Q: What surface does this 65-residue minibinder cover on aminoglycoside N(6')-acetyltransferase type 1 from Klebsiella pneumoniae?

The target sequence is: MSIQHFQTKLGITKYSIVTNSNDSVTLRLMTEHDLAMLYEWLNRSHIVEWWGGEEARPTLADVQEQYLPSVLAQESVTPYIAMLNGEPIGYAQSYVALGSGDGWWEEETDPGVRGIDQLLANASQLGKGLGTKLVRALVELLFNDPEVTKIQTDPSPSNLRAIRCYEKAGFERQGTVTTPDGPAVYMVQTRQAFERTRSVA

The starting binder is: PYGVFPYMRAAKPLAESPEERAELIERAREAMEEKGLTQKELARRMREAKARGLTASEFIEELFA

This is the structural model for those sequences.
């Protein structure tokens, strides 16, 4: 199911309004007009804990310089805003693992590997399955591209919530790796694994 | 790998305590504003300072010299 098909199929205006209890998460491309909102999110304490900024909170200038979509594209990063019932609820991004540079993924040789990172904007929505739904939406979006072979994540070993979230979304732990940001739990979902779970569902 | 701001990432190995790291980041922001430096240029300078064996305090002095 493609992101275009998903958005068109849902008829979000009418379907979302009628049910309101619908917890289907969708993704849209982030634009520069989202940066003020992202800045505010990145300054929230539950996000700073895992996304960076504990010693010094990011400024608007920090966010504008790093998260401008054209700047992210230079590093093969695609930013998304996660939506629920017409409301932005989080940020997500995908990146091409091959050629990341700066000490990242130097042993990767498969151009079809994508990595993901995401956050939920509201602390009150943590622990309610929305993170899993966001990750599943992102995985589905990425595997809609036939060139994508495998999706990876690299949560901190201490981020047990993220690790469990990824496991529920179909990722499997591969071991601990060393990254430029420190140790990480390397987790993957292959296209084959994704197609297997989709067939059962 | 893209959640951490470049100069904040580079500041971490250069400063030995959370307090020193916070001061380094704040002074780096002053330099970006006053001298027109980017996050990546600051990060590059911090990495070079670490390779040279400078302390965070010595780097701050050099940054504003």
């Amino acid at each position: 199911m493609s992101i275009q098909h998903f958005q068109t199929k849902l008829g979000i205006t009418k379907y979302s309004i009628v049910t309101n209890s619908n917890d289907s998460v969708t993704l849209r491309l982030m634009t520069e007009h989202d940066l003020a909102m992202l800045y505010e999110w990145l300054n929230r304490s539950h996000i700073v804990e895992w996304w960076g900024g504990e010693e010094a909170r990011p400024t608007l200038a920090d966010v504008q310089e790093q998260y401008l979509p054209s700047v992210l594209a230079q590093e093969s990063v695609t930013p998304y805003i996660a939506m629920l019932n017409g409301e932005p609820i989080g940020y997500a991004q995908s990146y091409v693992a091959l050629g990341s540079g700066d000490g990242w993924w130097e042993e990767e040789t498969d151009p079809g590997v994508r990595g993901i990172d995401q956050l939920l904007a509201n602390a009150s929505q943590l622990g309610k399955g929305l993170g899993t739904k966001l990750v599943r939406a992102l995985v589905e979006l990425l595997f809609n591209d036939p060139e994508v072979t495998k999706i990876q994540t690299d949560p901190s070993p201490s981020n047990l919530r993220a690790i469990r979230c990824y496991e529920k979304a179909g990722f499997e732990r591969q071991g601990t790796v060393t990254t430029p940001d420190g140790p990480a739990v390397y987790m993957v979902q292959t296209r084959q694994a994704f197609e297997r779970t989709r067939s059962v569902a | 790998p893209y959640g951490v701001f470049p100069y904040m990432r580079a500041a971490k190995p250069l400063a030995e305590s959370p307090e020193e790291r916070a001061e380094l980041i704040e002074r780096a922001r002053e330099a970006m504003e006053e001298k027109g430096l980017t996050q990546k240029e600051l990060a590059r300078r911090m990495r070079e300072a670490k390779a040279r064996g400078l302390t965070a305090s010595e780097f701050i002095e050099e940054l504003f010299a």

A: It covers helices, strands and loops rich in acidic and aromatic side chains. The binder's N-terminal loop lies against target Y67, Y95 and W104, while its helices pair positive charges with target E55, D62, E75 and D181. All structures and binding changes here are computed predictions, not laboratory measurements. Each round makes replacements in the best design so far, the parent sequence.

Q: Do P1M and Q39N reduce the binder's predicted affinity?

A: Yes, they reduce it greatly. Binder P1 rests on target Y95 and W104, and binder Q39 hydrogen-bonds to the backbone of target D62. The shorter asparagine may not reach as far, but the variant has no reliable placement to confirm this.

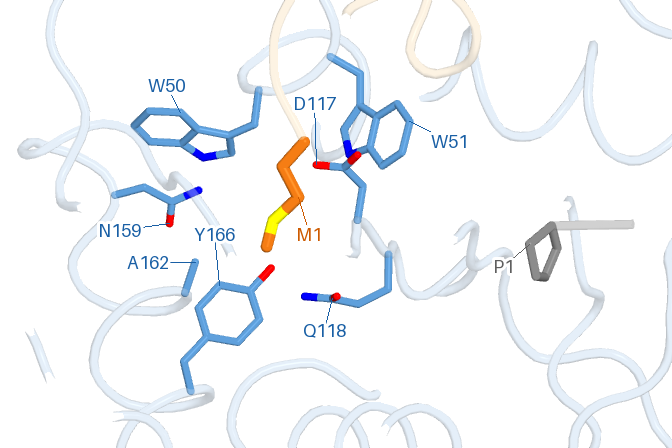
Binder P1M near target W50, W51 and D117, with the old binder overlaid on the new pose, the old side chain gray, the new one orange and target residues blue. These views use one predicted model apiece and draw its polar contacts as dashes; only those that persist from model to model count as bonds in the text.

Q: Can V4Q with K40N be regarded as beneficial for modelled engagement of the target?

A: No, the pair is predicted to be detrimental. Binder V4 only grazes the target, whereas binder K40 forms a salt bridge with target E75. Asparagine cannot supply that charge, but the new pose is uncertain and either replacement could be responsible.

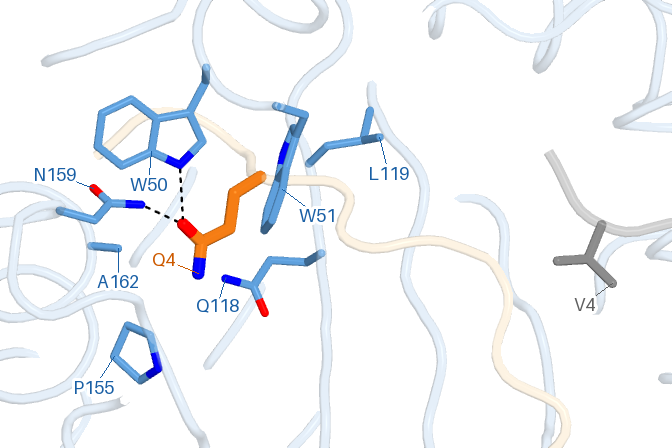
Binder V4Q near target W50, W51 and Q118, with the old binder overlaid.

Q: Is the version with Y2P, M8F and E23T expected to be a better binder than the parent sequence?

A: No, it is predicted to be far poorer. Binder Y2 makes backbone hydrogen bonds to target Q66 and Y67 and lies against target E75, V77 and Y95. Binder M8 and E23 make little or no contact. Proline lacks both the aromatic ring and a backbone NH, though the new contacts are too uncertain to assign a cause.

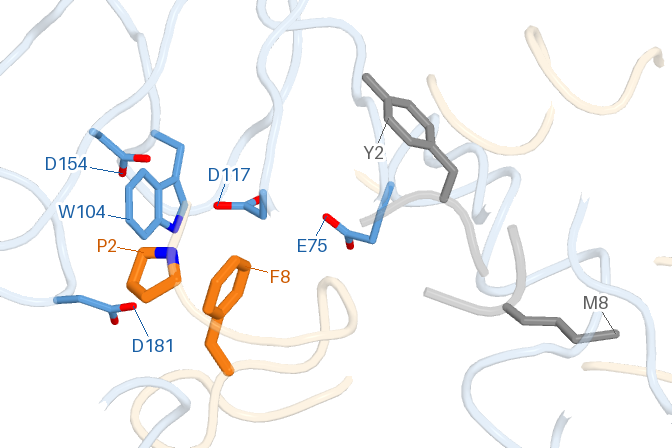
Binder Y2P and M8F with target E75, W104 and D117, the old binder overlaid.

Q: Following R9K, I25Y and M32H, how does modelled binding compare with the parent sequence?

A: It is worse, with no dependable pose. Binder R9 pairs with target D181, binder I25 touches target A56, and binder M32 brushes target D62. Lysine keeps the charge but changes its geometry, and tyrosine adds bulk, so either might disturb the fit.

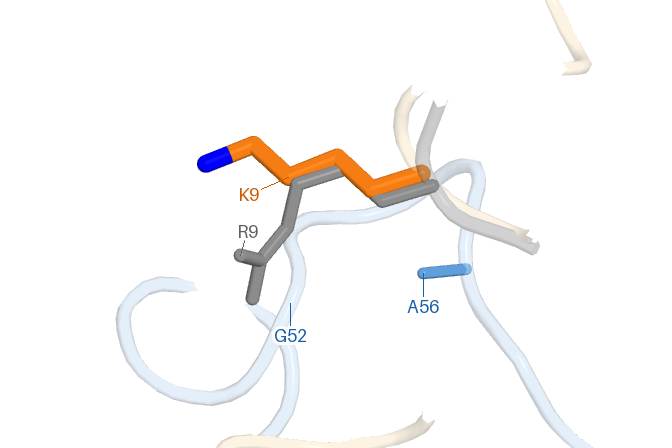
Binder R9K near target G52 and A56, with the old binder overlaid.

Q: Do R9F and T38H reduce predicted affinity?

A: Yes, it seems to fall sharply. Binder T38 scarcely meets target E65, while phenylalanine cannot reproduce binder R9's salt bridge to target D181. Losing that bridge is a plausible cost, although the variant's position is unresolved.

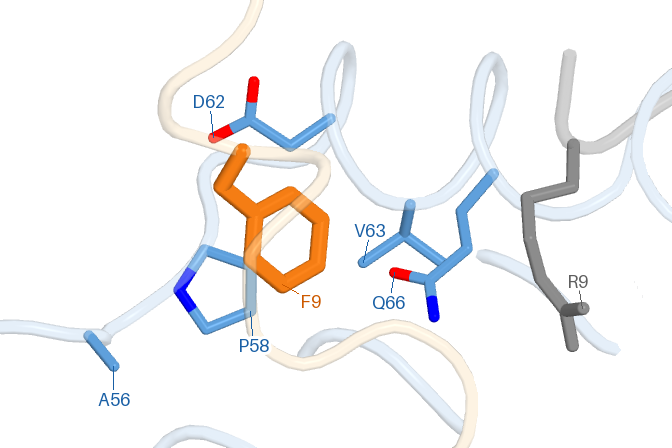
Binder R9F near target P58, D62 and Q66, with the old binder overlaid.

Q: Do V4R, Y7H and M32N lower the computed affinity?

A: Yes, they lower it. Of these binder residues, only Y7 makes substantial contact, hydrogen-bonding to target D62. Histidine may be too short to keep that bond, but there is no trustworthy pose to check.

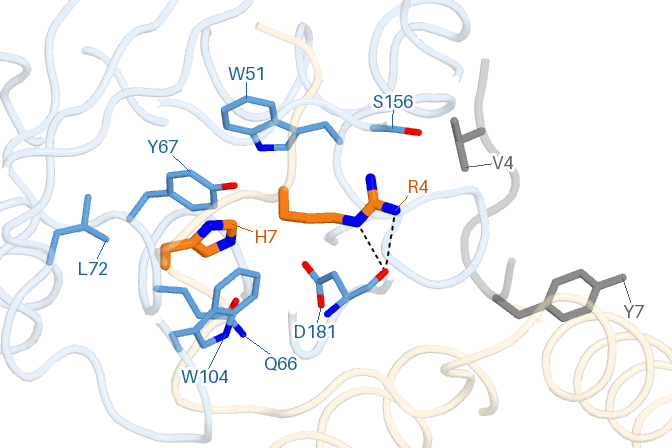
Binder V4R and Y7H with target W51, Q66 and Y67, the old binder overlaid.

Q: Can Y2L, F5S and P18N be considered beneficial for predicted engagement?

A: No, they come out as detrimental. Binder F5 nestles among target P58, D62, V63, Q66 and Y67, and serine would probably leave that space underfilled. Binder Y2 also loses its ring, while binder P18 is peripheral. The new arrangement is uncertain.

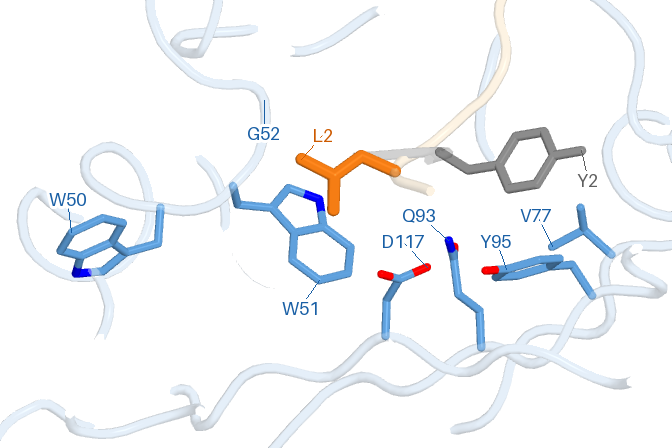
Binder Y2L near target V77, Q93 and Y95.

Q: Is the R9N and Q39K version a better binder in the predictions?

A: No, it is a poorer one. Binder R9 loses the charge that pairs with target D181, and binder Q39 loses its amide beside target D62 and E65. Lysine might seem suited to those acids, but the combination yields no convincing placement.

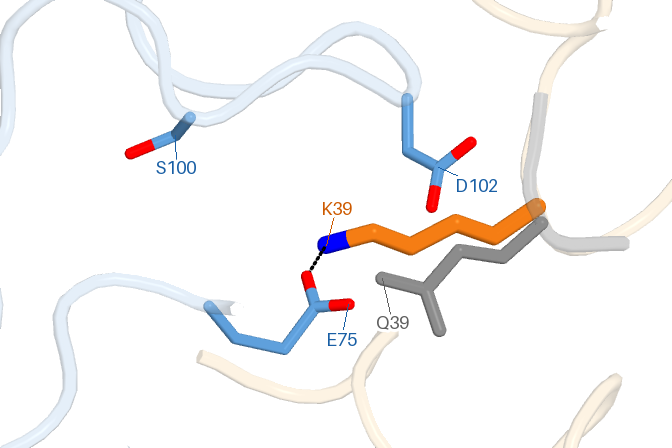
Binder Q39K near target E75, S100 and D102, with the old binder overlaid.

Q: Following Y2R and K40N, how does the binder compare with the parent sequence?

A: It is predicted to bind comparably, so the starting design remains the parent sequence. Binder R2 keeps tyrosine's contact with target Y95 and hydrogen-bonds to target Q93 and S100, while binder P1 shifts to target W51 and D117. The salt bridge from binder position 40 to target E75 disappears, so it is either dispensable or offset by the new contacts.

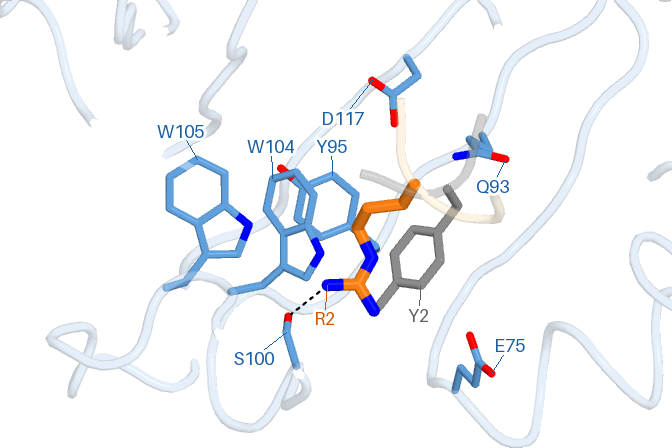
Binder Y2R near target Q93, Y95 and S100.

Q: Do P1R and V4E reduce predicted affinity?

A: No, it seems to increase slightly, and both are carried forward. Binder R1 keeps proline's contacts with target Y95 and W104, adding a hydrogen bond to target S100 and backbone hydrogen bonds to target D117 and D154. Arginine can lie along aromatic rings while donating hydrogen bonds, which may suit this spot. Binder E4, where valine made little contact, meets target G52 and bonds backbone to backbone with target W51. Neither replacement can take sole credit.

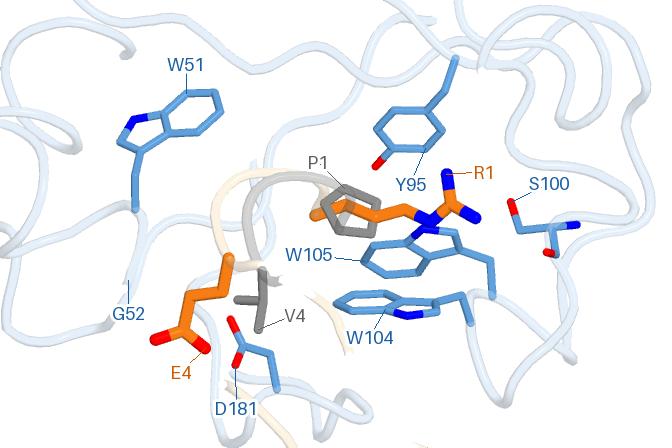
Binder P1R and V4E with target W51, Y95, S100 and W104.

Q: Do Y2R and F5W lower the modelled affinity of this new parent sequence?

A: No, they leave it about the same and are not kept. Binder Y2 now contacts target E75, V77 and Q93, whereas R2 turns toward target W51 and the backbone of target W50. Binder W5 keeps phenylalanine's contacts and also reaches target L42 and G52. Binder R1 loses its bond to target S100, so gains and losses may cancel.

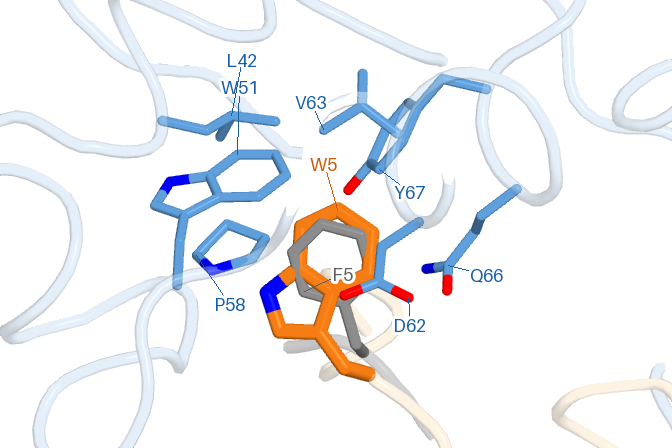
Binder F5W among target L42, P58, V63 and Y67.

Q: Can Y2R with T38K be regarded as beneficial for predicted engagement?

A: Yes, it is beneficial, and both join the parent sequence. Binder R2 trades tyrosine's hydrogen bond to target E75 for one to the backbone of target W50, plus a salt bridge with target D181. In a binder loop, K38 rests against target E65, which threonine hardly reached. Extra positive charge plausibly suits this acidic surface, although the earlier combinations containing Y2R bring no gain.

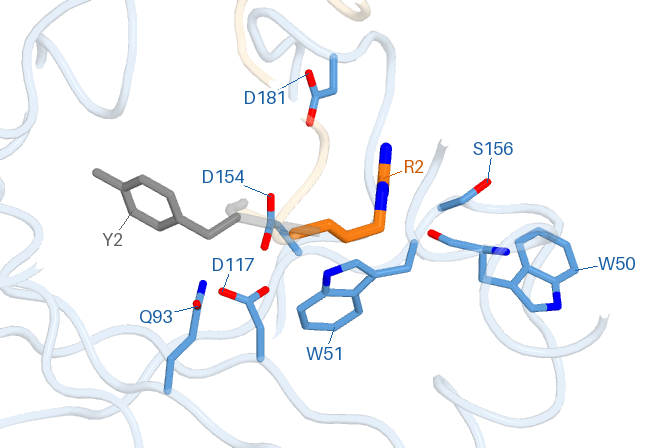
Binder Y2R near target W50, W51 and D181.

Q: Is the version with F5W, A22P and R44E expected to be a better binder?

A: Yes, it is predicted to be better, and all three are kept. Binder W5 again extends phenylalanine's contacts to target L42 and G52, suggesting that the larger ring fills the site more fully. Binder positions 22 and 44, in the second and third helices, have no consistent target contact before or after. They could still act through the binder's fold, so tryptophan's share is uncertain.

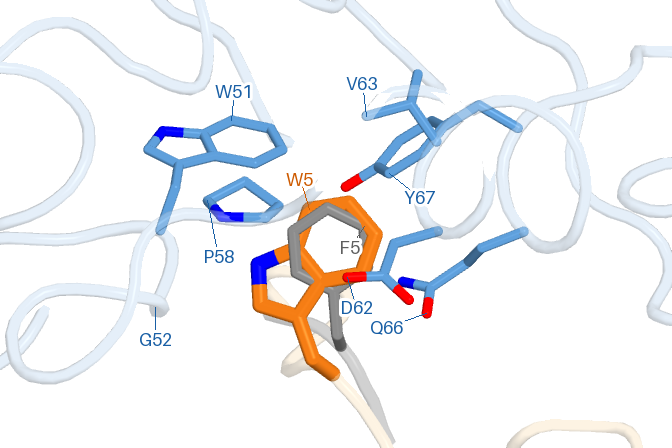
Binder F5W among target G52, P58, V63 and Y67.

Q: Following R2P and E4V, how does modelled binding compare with the parent sequence?

A: It is far worse. In this parent sequence binder R2 only skims the target, and binder E4 sits against the like-charged target D181. The new P2 contacts target W51 and D117, and V4 removes the repulsion, so local contacts do not explain the drop. Elsewhere, binder R1 loses its bond to target S100 and binder R21 its salt bridge to target E55, hinting at a wider shift.

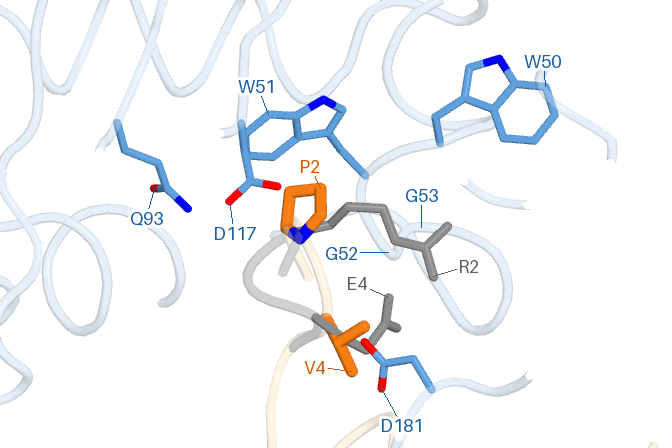
Binder R2P and E4V near target W51, D117 and D181.

Q: Do R1G, W5F and K40S reduce predicted affinity?

A: Yes, it seems to drop steeply, leaving no reliable pose. Glycine removes the side chain lying on target Y95 and W104, phenylalanine shrinks the ring reaching target L42, and serine forfeits binder K40's salt bridges, now with target E75 and D102. Any of these could contribute.

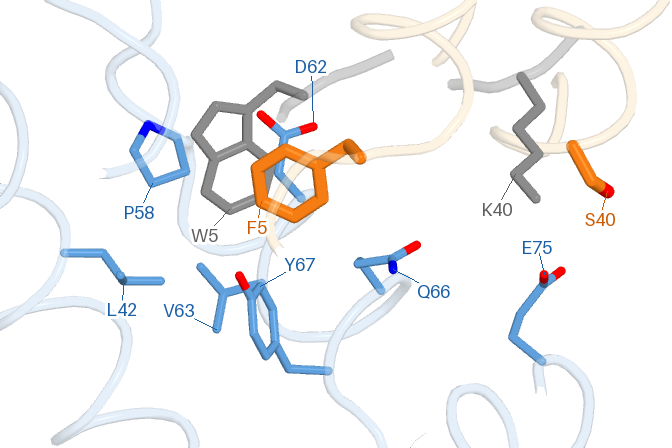
Binder W5F and K40S with target L42, Y67 and E75.

Q: Do R1I and W5H lower the computed affinity?

A: Yes, they lower it greatly. Isoleucine cannot make binder R1's side-chain hydrogen bond to target S100, and histidine offers less nonpolar surface than binder W5 to target L42, P58 and V63. These are inferences, since the variant cannot be placed with confidence.

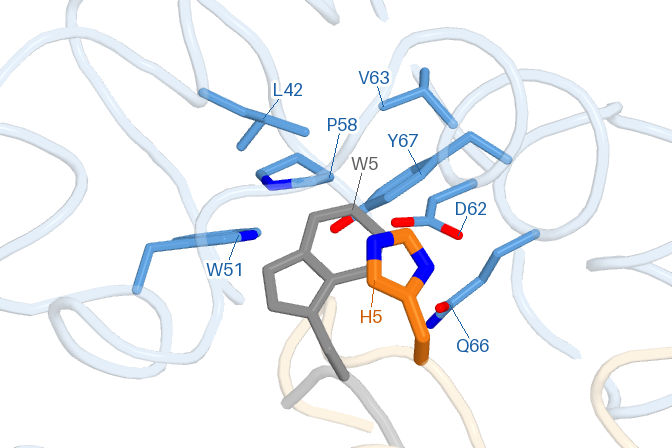
Binder W5H among target L42, P58, V63 and Y67.

Q: Can G3T, E4L and R29I be considered beneficial for modelled engagement?

A: No, they are predicted to be highly detrimental. Binder G3 hydrogen-bonds through its backbone to target Q66, and threonine may restrict the loop. Leucine removes binder E4's charge near target D181. Isoleucine cannot make binder R29's salt bridge to target D62 or its hydrogen bond to the backbone of target R57. The pose is uncertain, and the effects cannot be separated.

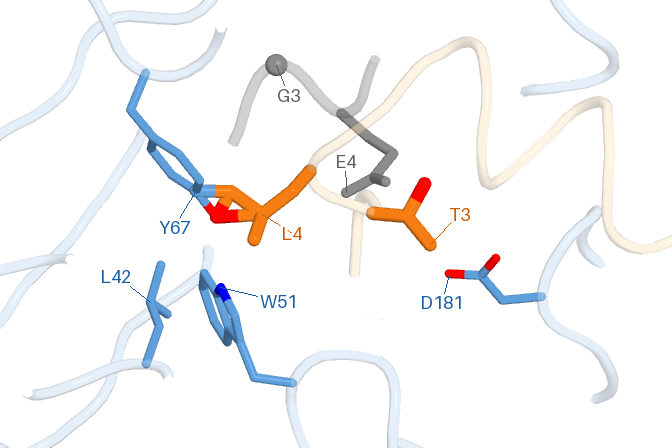
Binder E4L and G3T near target W51, Y67 and D181, with the old binder overlaid.

Q: Which design is best overall?

A: The one carrying P1R, Y2R, V4E, F5W, A22P, T38K and R44E. It is predicted to bind far better than the start, with moderate confidence in its interface.

Its sequence is: RRGEWPYMRAAKPLAESPEERPELIERAREAMEEKGLKQKELAERMREAKARGLTASEFIEELFA

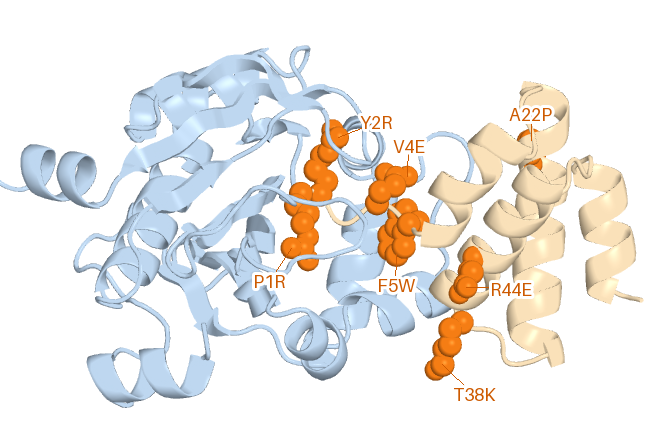
The whole final complex, with the target pale blue, the binder pale orange and side chains that differ from the start as orange spheres.

Q: What does this target want from a binder?

A: The predictions favor a closely fitted N-terminal loop supported by positive charges. At binder position 1, they favor arginine, which lies on target Y95 and W104 and bonds to target S100. At binder position 5, they favor a large aromatic ring against target L42, P58, V63 and Y67. Between them, the best binder has R2, G3 and E4, though contacts do not explain why it accommodates E4 beside target D181.

Beyond that loop, they favor long basic side chains facing acids: binder R9 with target D181, binder R21 with target E55, binder R29 with target D62, and binder K38 with target E65. Binder Y7 and Q39 add hydrogen bonds to target D62. Binder K40 pairs with target E75 and D102, although one variant tolerates its loss.

The predictions disfavor combinations that put proline at binder position 2, shrink the ring at position 5, or replace R1, R9 or R29. Because every round changes several residues together, each preference for a single position remains an inference.